An arginine projects from a helix near the N-terminus of the target, a class I SAM-dependent methyltransferase from Legionella, beside a patch of aromatic and methionine side chains. The binder is a nanobody, numbered sequentially rather than by an antibody scheme. All structures and changes in binding described here come from computation, not experiment.

Target sequence: MRNHYMSMYDMRQFFKTYFSSASEKSILVKLLDKRFHPPSHTANILDLGCHDGALMKNIVNAYAKRLPEKLVITGVDPSLQAIKEYAKADFPIPVQTNTFAGTAEDYFDVCTDHFDWIFASQCLYWSPDLPKIIKQIHETGDSALIVIRGCHGIYEIQSQFRHYIGNHLEKFYTDKEVEMALRTQKILFQKESLSTSIRLPDKDSIELKWLILFFLQMEEESLGDKIFCEVRDWITSRTSGSIHHEVHFFWLGNAILQGITI

Starting nanobody: QVQLQESGGGLVQAGGSLRLSCAASGRISLILFTGWYRQAPGKERELVATIFWFGKTDYADSVRGRFTIARDNAKNTVYLQMNSLNPEDTAVYYCNADIILAGSGELLEYWGQGTQVTVSS

A model of the two together, with the target as the first chain:
Amino acid sequence: MRNHYMSMYDMRQFFKTYFSSASEKSILVKLLDKRFHPPSHTANILDLGCHDGALMKNIVNAYAKRLPEKLVITGVDPSLQAIKEYAKADFPIPVQTNTFAGTAEDYFDVCTDHFDWIFASQCLYWSPDLPKIIKQIHETGDSALIVIRGCHGIYEIQSQFRHYIGNHLEKFYTDKEVEMALRTQKILFQKESLSTSIRLPDKDSIELKWLILFFLQMEEESLGDKIFCEVRDWITSRTSGSIHHEVHFFWLGNAILQGITI
Amino acid sequence: QVQLQESGGGLVQAGGSLRLSCAASGRISLILFTGWYRQAPGKERELVATIFWFGKTDYADSVRGRFTIARDNAKNTVYLQMNSLNPEDTAVYYCNADIILAGSGELLEYWGQGTQVTVSS
Repeated sequence: MRNHYMSMYDMRQFFKTYFSSASEKSILVKLLDKRFHPPSHTANILDLGCHDGALMKNIVNAYAKRLPEKLVITGVDPSLQAIKEYAKADFPIPVQTNTFAGTAEDYFDVCTDHFDWIFASQCLYWSPDLPKIIKQIHETGDSALIVIRGCHGIYEIQSQFRHYIGNHLEKFYTDKEVEMALRTQKILFQKESLSTSIRLPDKDSIELKWLILFFLQMEEESLGDKIFCEVRDWITSRTSGSIHHEVHFFWLGNAILQGITI
Repeated sequence: QVQLQESGGGLVQAGGSLRLSCAASGRISLILFTGWYRQAPGKERELVATIFWFGKTDYADSVRGRFTIARDNAKNTVYLQMNSLNPEDTAVYYCNADIILAGSGELLEYWGQGTQVTVSS
């Protein structure tokens, strides 16, 4: 029998490796290749939920030759620290950067501009009025991309075992609510989905125990054999040794490709 | 979207105690890992203490038995209790965390701005 005591470094690297396999960021930039066609003379881009600007820097880096000399980018995020970092962002081409410290809803309450592109990546999860913000995105941008997670994977497990987690697990929207809001308002869109598979550790491994502690947000002393077996057996009954994560891309307006219809 | 804020630093006499706090704000699913680092003038930043969300801890040999790391998950806050302080503990102390964002589920690394601890002889 192998007696294995992993260091804190090994545990940290395990989780970094585990979560990196579910990343959509490089795929998002690639998906833009067929859809991102800014105007040739000027471009006005809105970056909702912009954080420190890492995504927008990746887009501008990848598509610099496609972008016009006059590029205006507006970053919107409720984090003042993130907005300060966004304002300092160093782009590979000249960019006029505007910033707004607030929610997307706060911004649209004062916004009078129109945009060639609106990016709303990972920022609509807790909108107080999802149909309204989606309509505002549609009406204010010639093209738009909304990125949001599906209801499977970790979210599904946490929902199933909510009674062990308590009420601190805040509910949030998924692709289901975004799609419903679009269809109810008769807004045309194309939906693309990235499904990534995350391999589960061996059913009796310490790594699986760490993952279950993470899923339930539990301390090690609280996870008894009964709870562990219950969660493990539920996960393994629904998978073939993997958890599926989905990220959904909603393309609006001029971002919709001809000949592909949903 | 997430910020880390350290507090609790200051000036203390040798043999004294301080408690540092690292509070995380924002929409957080989980603080997966928290580490306290320190950097004395002219030295490289060094790891002092670590904690995972399920309570597993580790310490640098230089602080083992004197420092205790603990967390309050309800407040998204990690504490470093520093006892039996000596002048060699004088440094800027930094909070470092791996945080899983609520909603997206992204794992991102954050650093605090640092808090000065000065131990006088």

Each step modifies the parent sequence, the best design up to that point.

## Step 1: L30I

In CDR1, L30 rests against target F214. In our computational screen, L30I is predicted to leave binding unchanged. Isoleucine keeps the contact, suggesting that either branching pattern suits this ring. The parent sequence stands.

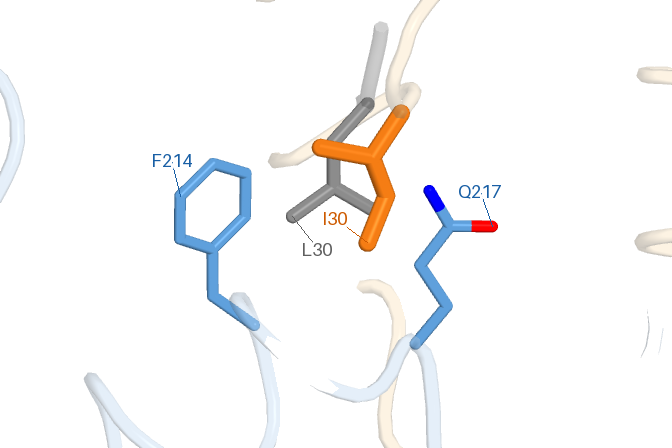
L30I near target F214 and Q217, with the old side chain gray, the new one orange and target residues blue. Dashes in these pictures mark polar contacts in a single prediction; the description keeps to bonds found in a majority of the models.

## Step 2: S29Y

S29 in CDR1 only grazes target Q217. S29Y yields a binder predicted to grip about as firmly as the parent sequence. Tyrosine lies against target Q158, L169, F214 and Q217 and forms several hydrogen bonds, yet these bring no evident benefit, and the swap is dropped.

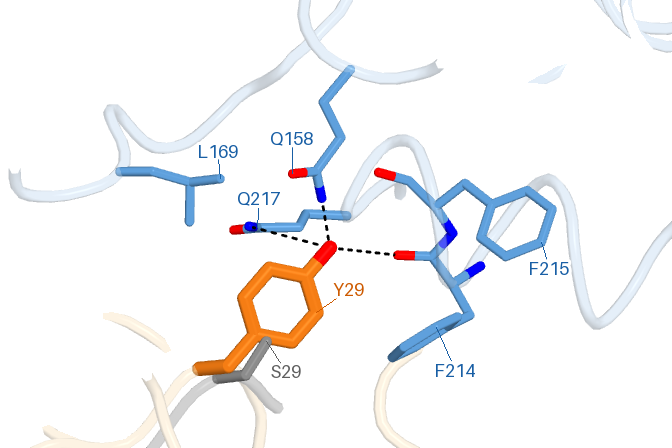
S29Y with target Q158, L169, F214, F215 and Q217.

## Step 3: L30Y and S104R

L30 contacts target F214, while S104 in CDR3 touches target Q122 and hydrogen-bonds through its backbone to R149. As for L30Y with S104R, modelled binding is essentially unaffected. Y30 adds a hydrogen bond to target Q158, and R104 reaches target Y125. Both original contacts with F214 and R149 survive, which may explain the tolerance. Neither swap is kept.

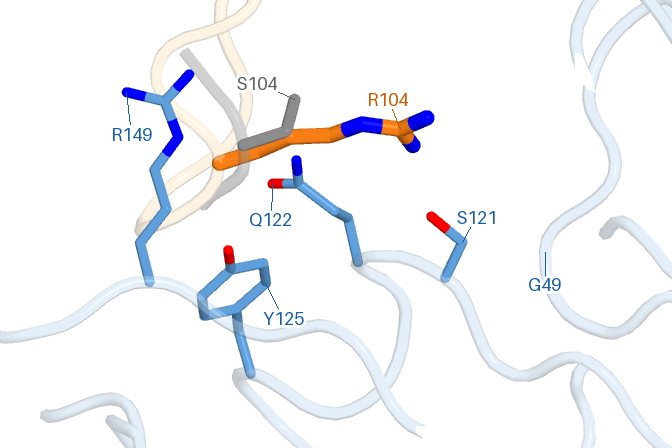
S104R with target Q122, Y125 and R149.

## Step 4: A102G

A102 in CDR3 leans on target W126. The screen predicts no appreciable change in binding from A102G. Glycine scarcely reaches the tryptophan, so the methyl contact appears dispensable. The parent sequence is retained.

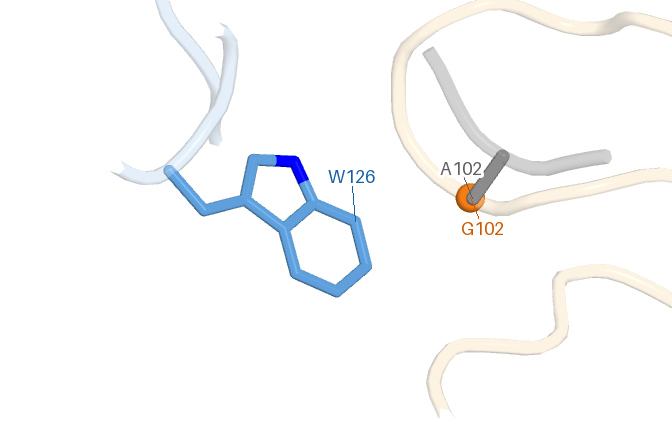
A102G beside target W126.

## Step 5: L32F and G103D

L32 in CDR1 meets target F15, and G103 in CDR3 brushes target Y125, W126 and F172. L32F with G103D yields a looser predicted grip and is discarded. No reliable pose emerges, so crowding at 32 and an unwelcome charge among aromatic rings at 103 remain conjectures.

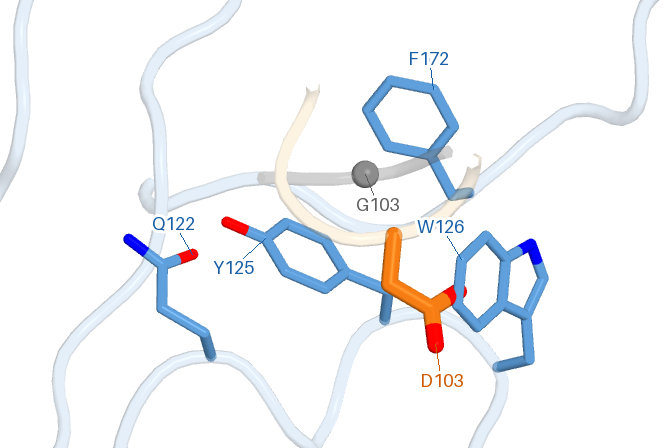
G103D laid onto the earlier design's pose, near target Q122, Y125, W126 and F172.

## Step 6: L32I and F54N

L32 touches target F15, while F54 in CDR2 sits against target W210, L213 and E220. With L32I and F54N, computed binding holds about level. I32 keeps its partner, but the pose shifts, N54 contacts target M8 and E220, and binder N73 hydrogen-bonds to target E219. The rearrangement may offset the lost aromatic packing. Neither swap is adopted.

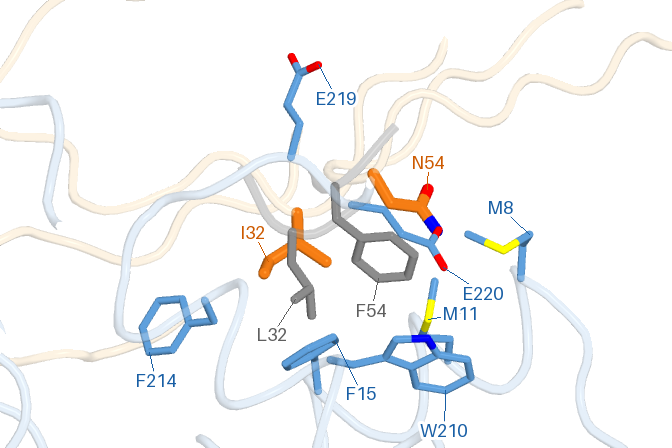
F54N and L32I with target M8, M11, F15, W210, F214 and E220.

## Step 7: R27K

R27 in CDR1 lies on target W126. In the screen, R27K is predicted to leave binding as it is. Lysine preserves the contact, plausibly because it is also long and cationic. The parent sequence stands.

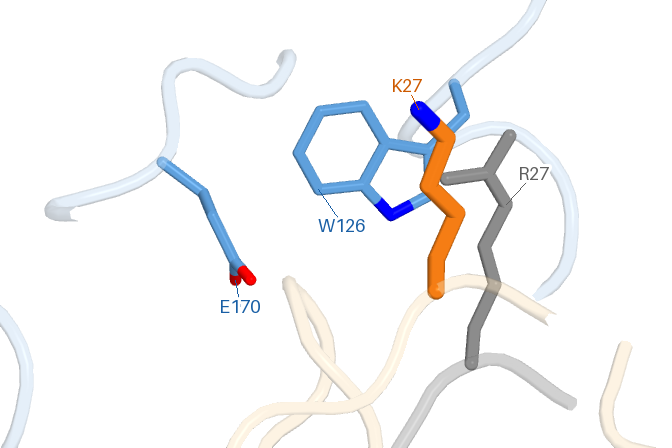
R27K with target W126 and E170.

## Step 8: F54Y

F54 contacts target W210, L213 and E220. F54Y yields a binder expected to hold the target less firmly, and is rejected. Y54 leaves W210 and L213 and lies against target M11, E219 and E220, while binder F52 loses target R12. The added hydroxyl may keep the ring from seating in its hydrophobic niche.

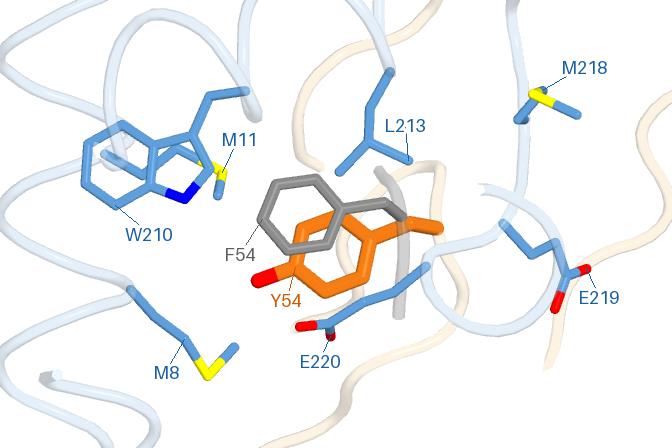
F54Y with target M11, W210, L213, E219 and E220.

## Step 9: K56D and E106T

K56 in CDR2 rests on target M8 and M11, and E106 in CDR3 sits near the like charge of target E24. Under K56D and E106T, predicted binding suffers, and both are dropped. Aspartate lacks the long aliphatic stem that suits methionines, but without a dependable pose or single variants, neither swap can be blamed.

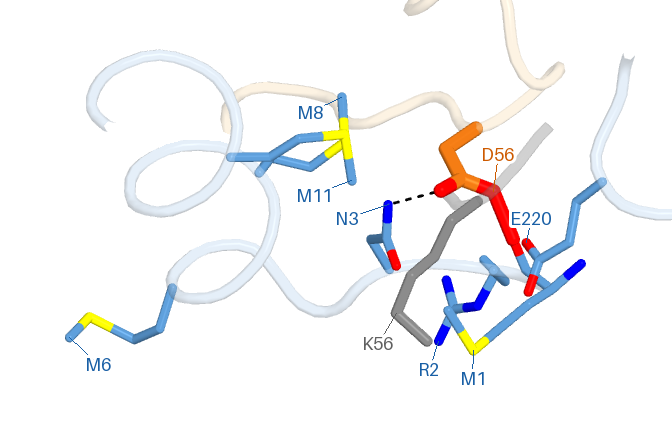
K56D with target M6, M8, M11 and E220.

## Step 10: S29T

S29 makes only glancing contact with target Q217. The screen predicts that S29T strengthens binding, and it enters the parent sequence. T29 itself remains marginal to the interface. Elsewhere, binder L107 gains target F15, and binder Y110 packs against and hydrogen-bonds to target H51. The branched side chain may act through loop conformation, but its own contacts do not explain the gain.

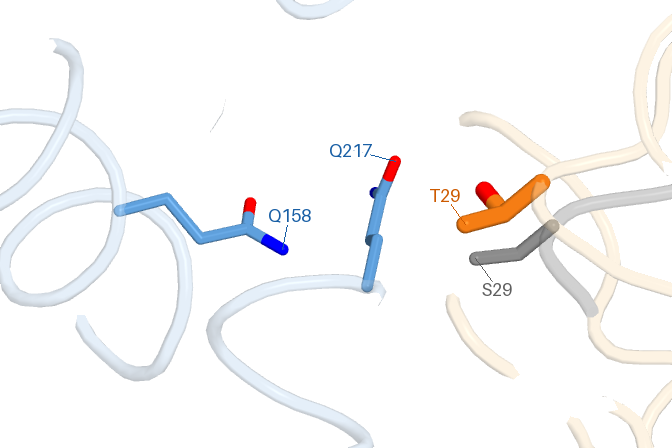
S29T near target Q158 and Q217.

## Step 11: D98G

D98 in CDR3 forms a salt bridge with target R12. D98G yields a firmer predicted grip and is carried forward alongside S29T. Glycine has no stable target contact, but the pose shifts: binder L32 reaches target F19, and framework L47 meets target M8 and Y9, while some other contacts lapse. Removing the side chain may allow a better overall fit that outweighs the lost ion pair.

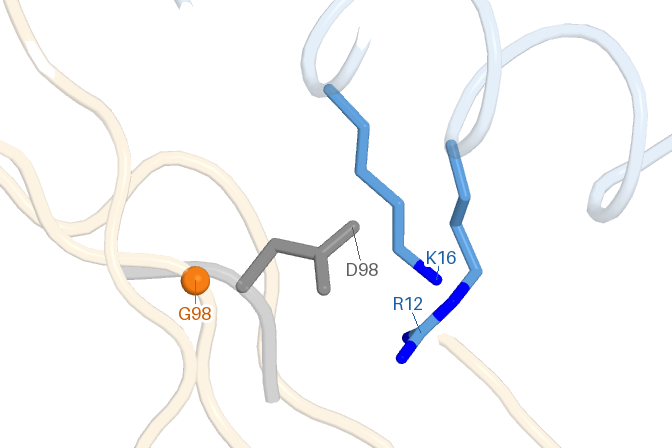
D98G with target R12 and K16.

## Step 12: L32K and D58R

L32 now nestles among target F15, F19 and F214. D58 in CDR2 hydrogen-bonds to target Y5 and the M8 backbone. For L32K with D58R, modelled binding suffers severely, and the pair is discarded. The nanobody takes a different pose, with R58 pairing with target D116 and D142. Either a charge in the aromatic cluster or the loss of the aspartate's hydrogen bonds could disfavor the original site.

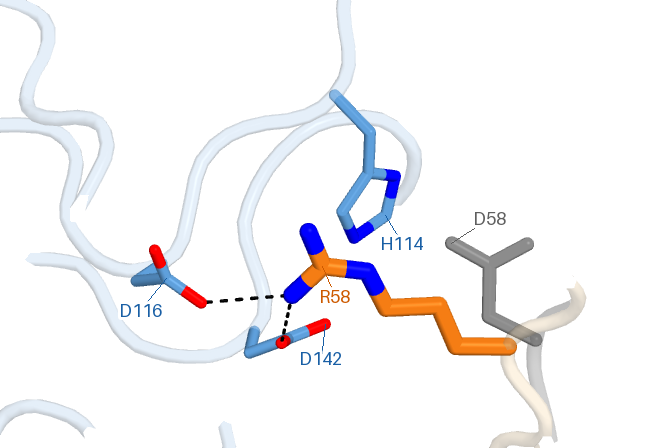
D58R with target H114, D116 and D142, the old binder laid onto the new pose.

## Step 13: W53F and A102G

W53 in CDR2 touches target Q217 and hydrogen-bonds to the target L213 backbone, while A102 contacts target Y125, W126 and F172. In the screen, W53F with A102G is predicted to strengthen binding greatly, and both join the parent sequence.

F53 settles against target F15, L213 and F214, suggesting that the smaller ring fits this hydrophobic patch better. G102 largely withdraws from its aromatic partners, and the backbone of neighboring S104 gains a hydrogen bond to target Y125. A102G alone was neutral in step 4, which points toward W53F, but that parent differed, so the credit remains uncertain.

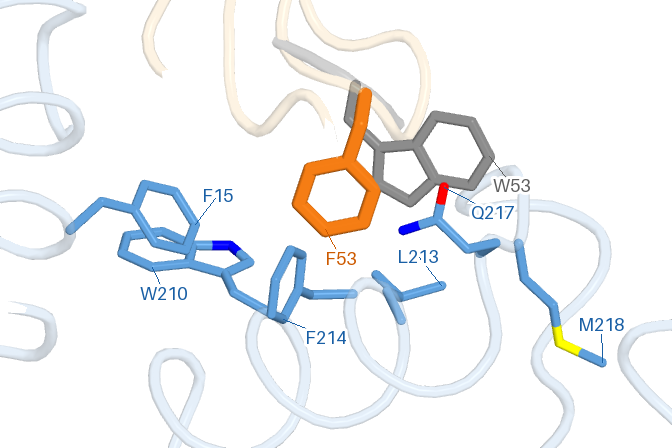
W53F with target F15, W210, L213, F214 and Q217.

## Step 14: F54E

F54 now contacts target M11, W210, L213, E219 and E220, and shares a backbone hydrogen bond with E220. F54E yields a far weaker predicted grip and is rejected. The backbone bond persists, but the hydrophobic contacts vanish and the new carboxylate sits near that of E220. Lost packing and repulsion probably both contribute.

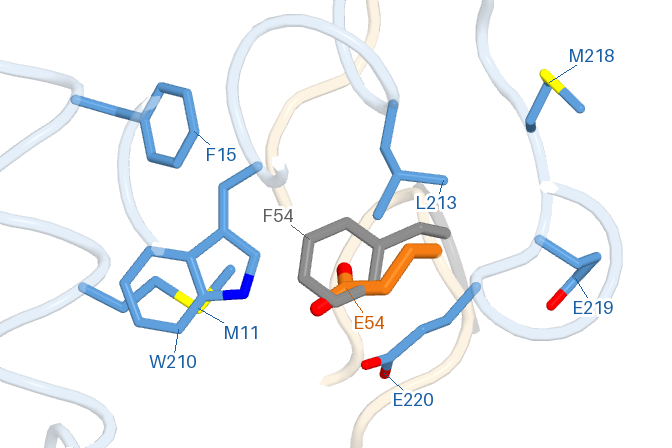
F54E with target M11, W210, L213, E219 and E220.

## Step 15: I28L and G55L

I28 in CDR1 skims target W126, and G55 in CDR2 skims target E219. With I28L and G55L, computed binding deteriorates sharply, and neither is kept. L28 remains peripheral, while L55 presses on E219. Binder R71 loses its salt bridge to E219, F53 loses target F15, and F54 loses its backbone bond to target E220. The CDR2 turn may need glycine, although the swaps are not tested separately.

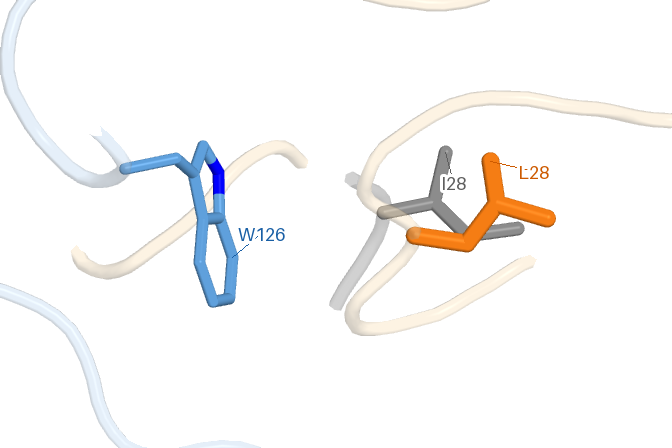
I28L near target W126.

## Step 16: F54G

F54 again starts against target M11, W210, L213, E219 and E220. The screen predicts that F54G weakens binding greatly, so the parent sequence stands. Glycine only brushes target M218, E219 and E220. Because no charge is introduced, the result suggests that the ring's packing matters in its own right in this pose.

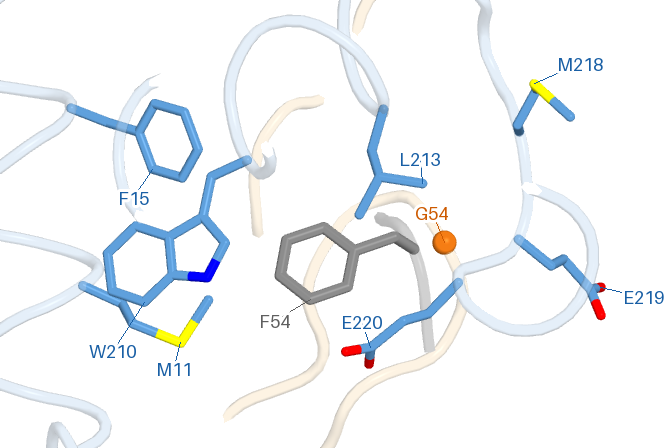
F54G with target M11, W210, L213, M218, E219 and E220.

## Final design

The best design, from step 13, carries S29T, W53F, D98G and A102G. It is predicted to bind far better than the starting nanobody, with a confidently modelled interface.

Final sequence: QVQLQESGGGLVQAGGSLRLSCAASGRITLILFTGWYRQAPGKERELVATIFFFGKTDYADSVRGRFTIARDNAKNTVYLQMNSLNPEDTAVYYCNAGIILGGSGELLEYWGQGTQVTVSS

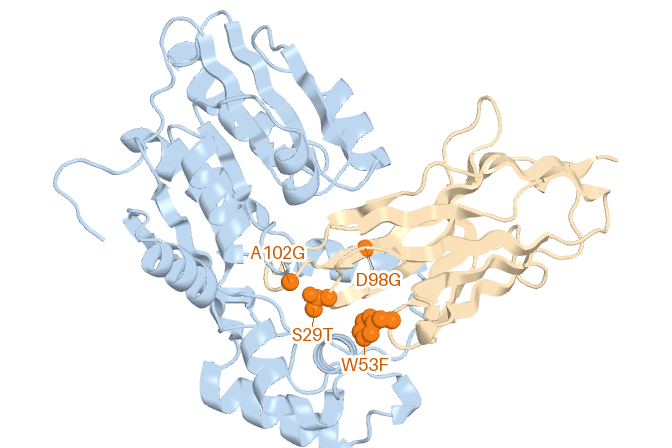
The final complex, with the target pale blue, the binder pale orange and side chains that differ from the start as orange spheres.

## What the target favors

The predictions favor hydrophobic coverage of target M8, M11, F15, F19, W210, L213 and F214. Binder F52, F53 and F54 supply the aromatic core, flanked by aliphatic residues at 30, 32 and 100. Phenylalanine is favored at 54 over tyrosine, glutamate and glycine. Asparagine there is tolerated only as tested, with L32I and a shifted pose in an earlier parent.

Polar contacts surround this core. Target R12 engages binder Y37, T50, N96 and E109, so position 98 can be glycine rather than a further acid. Binder D58 hydrogen-bonds to target Y5 and the M8 backbone, and binder R71 pairs with target E219. Threonine is favored at 29 and glycine suits 102, whereas larger residues at 29, 30 and 104 add contacts without predicted benefit.

The predictions argue most directly against an acid or an empty space at 54. On the weaker evidence of paired swaps, they also discourage bulk at 55, charge or a ring at 32, aspartate at 103, and charge reversals at 56 and 58.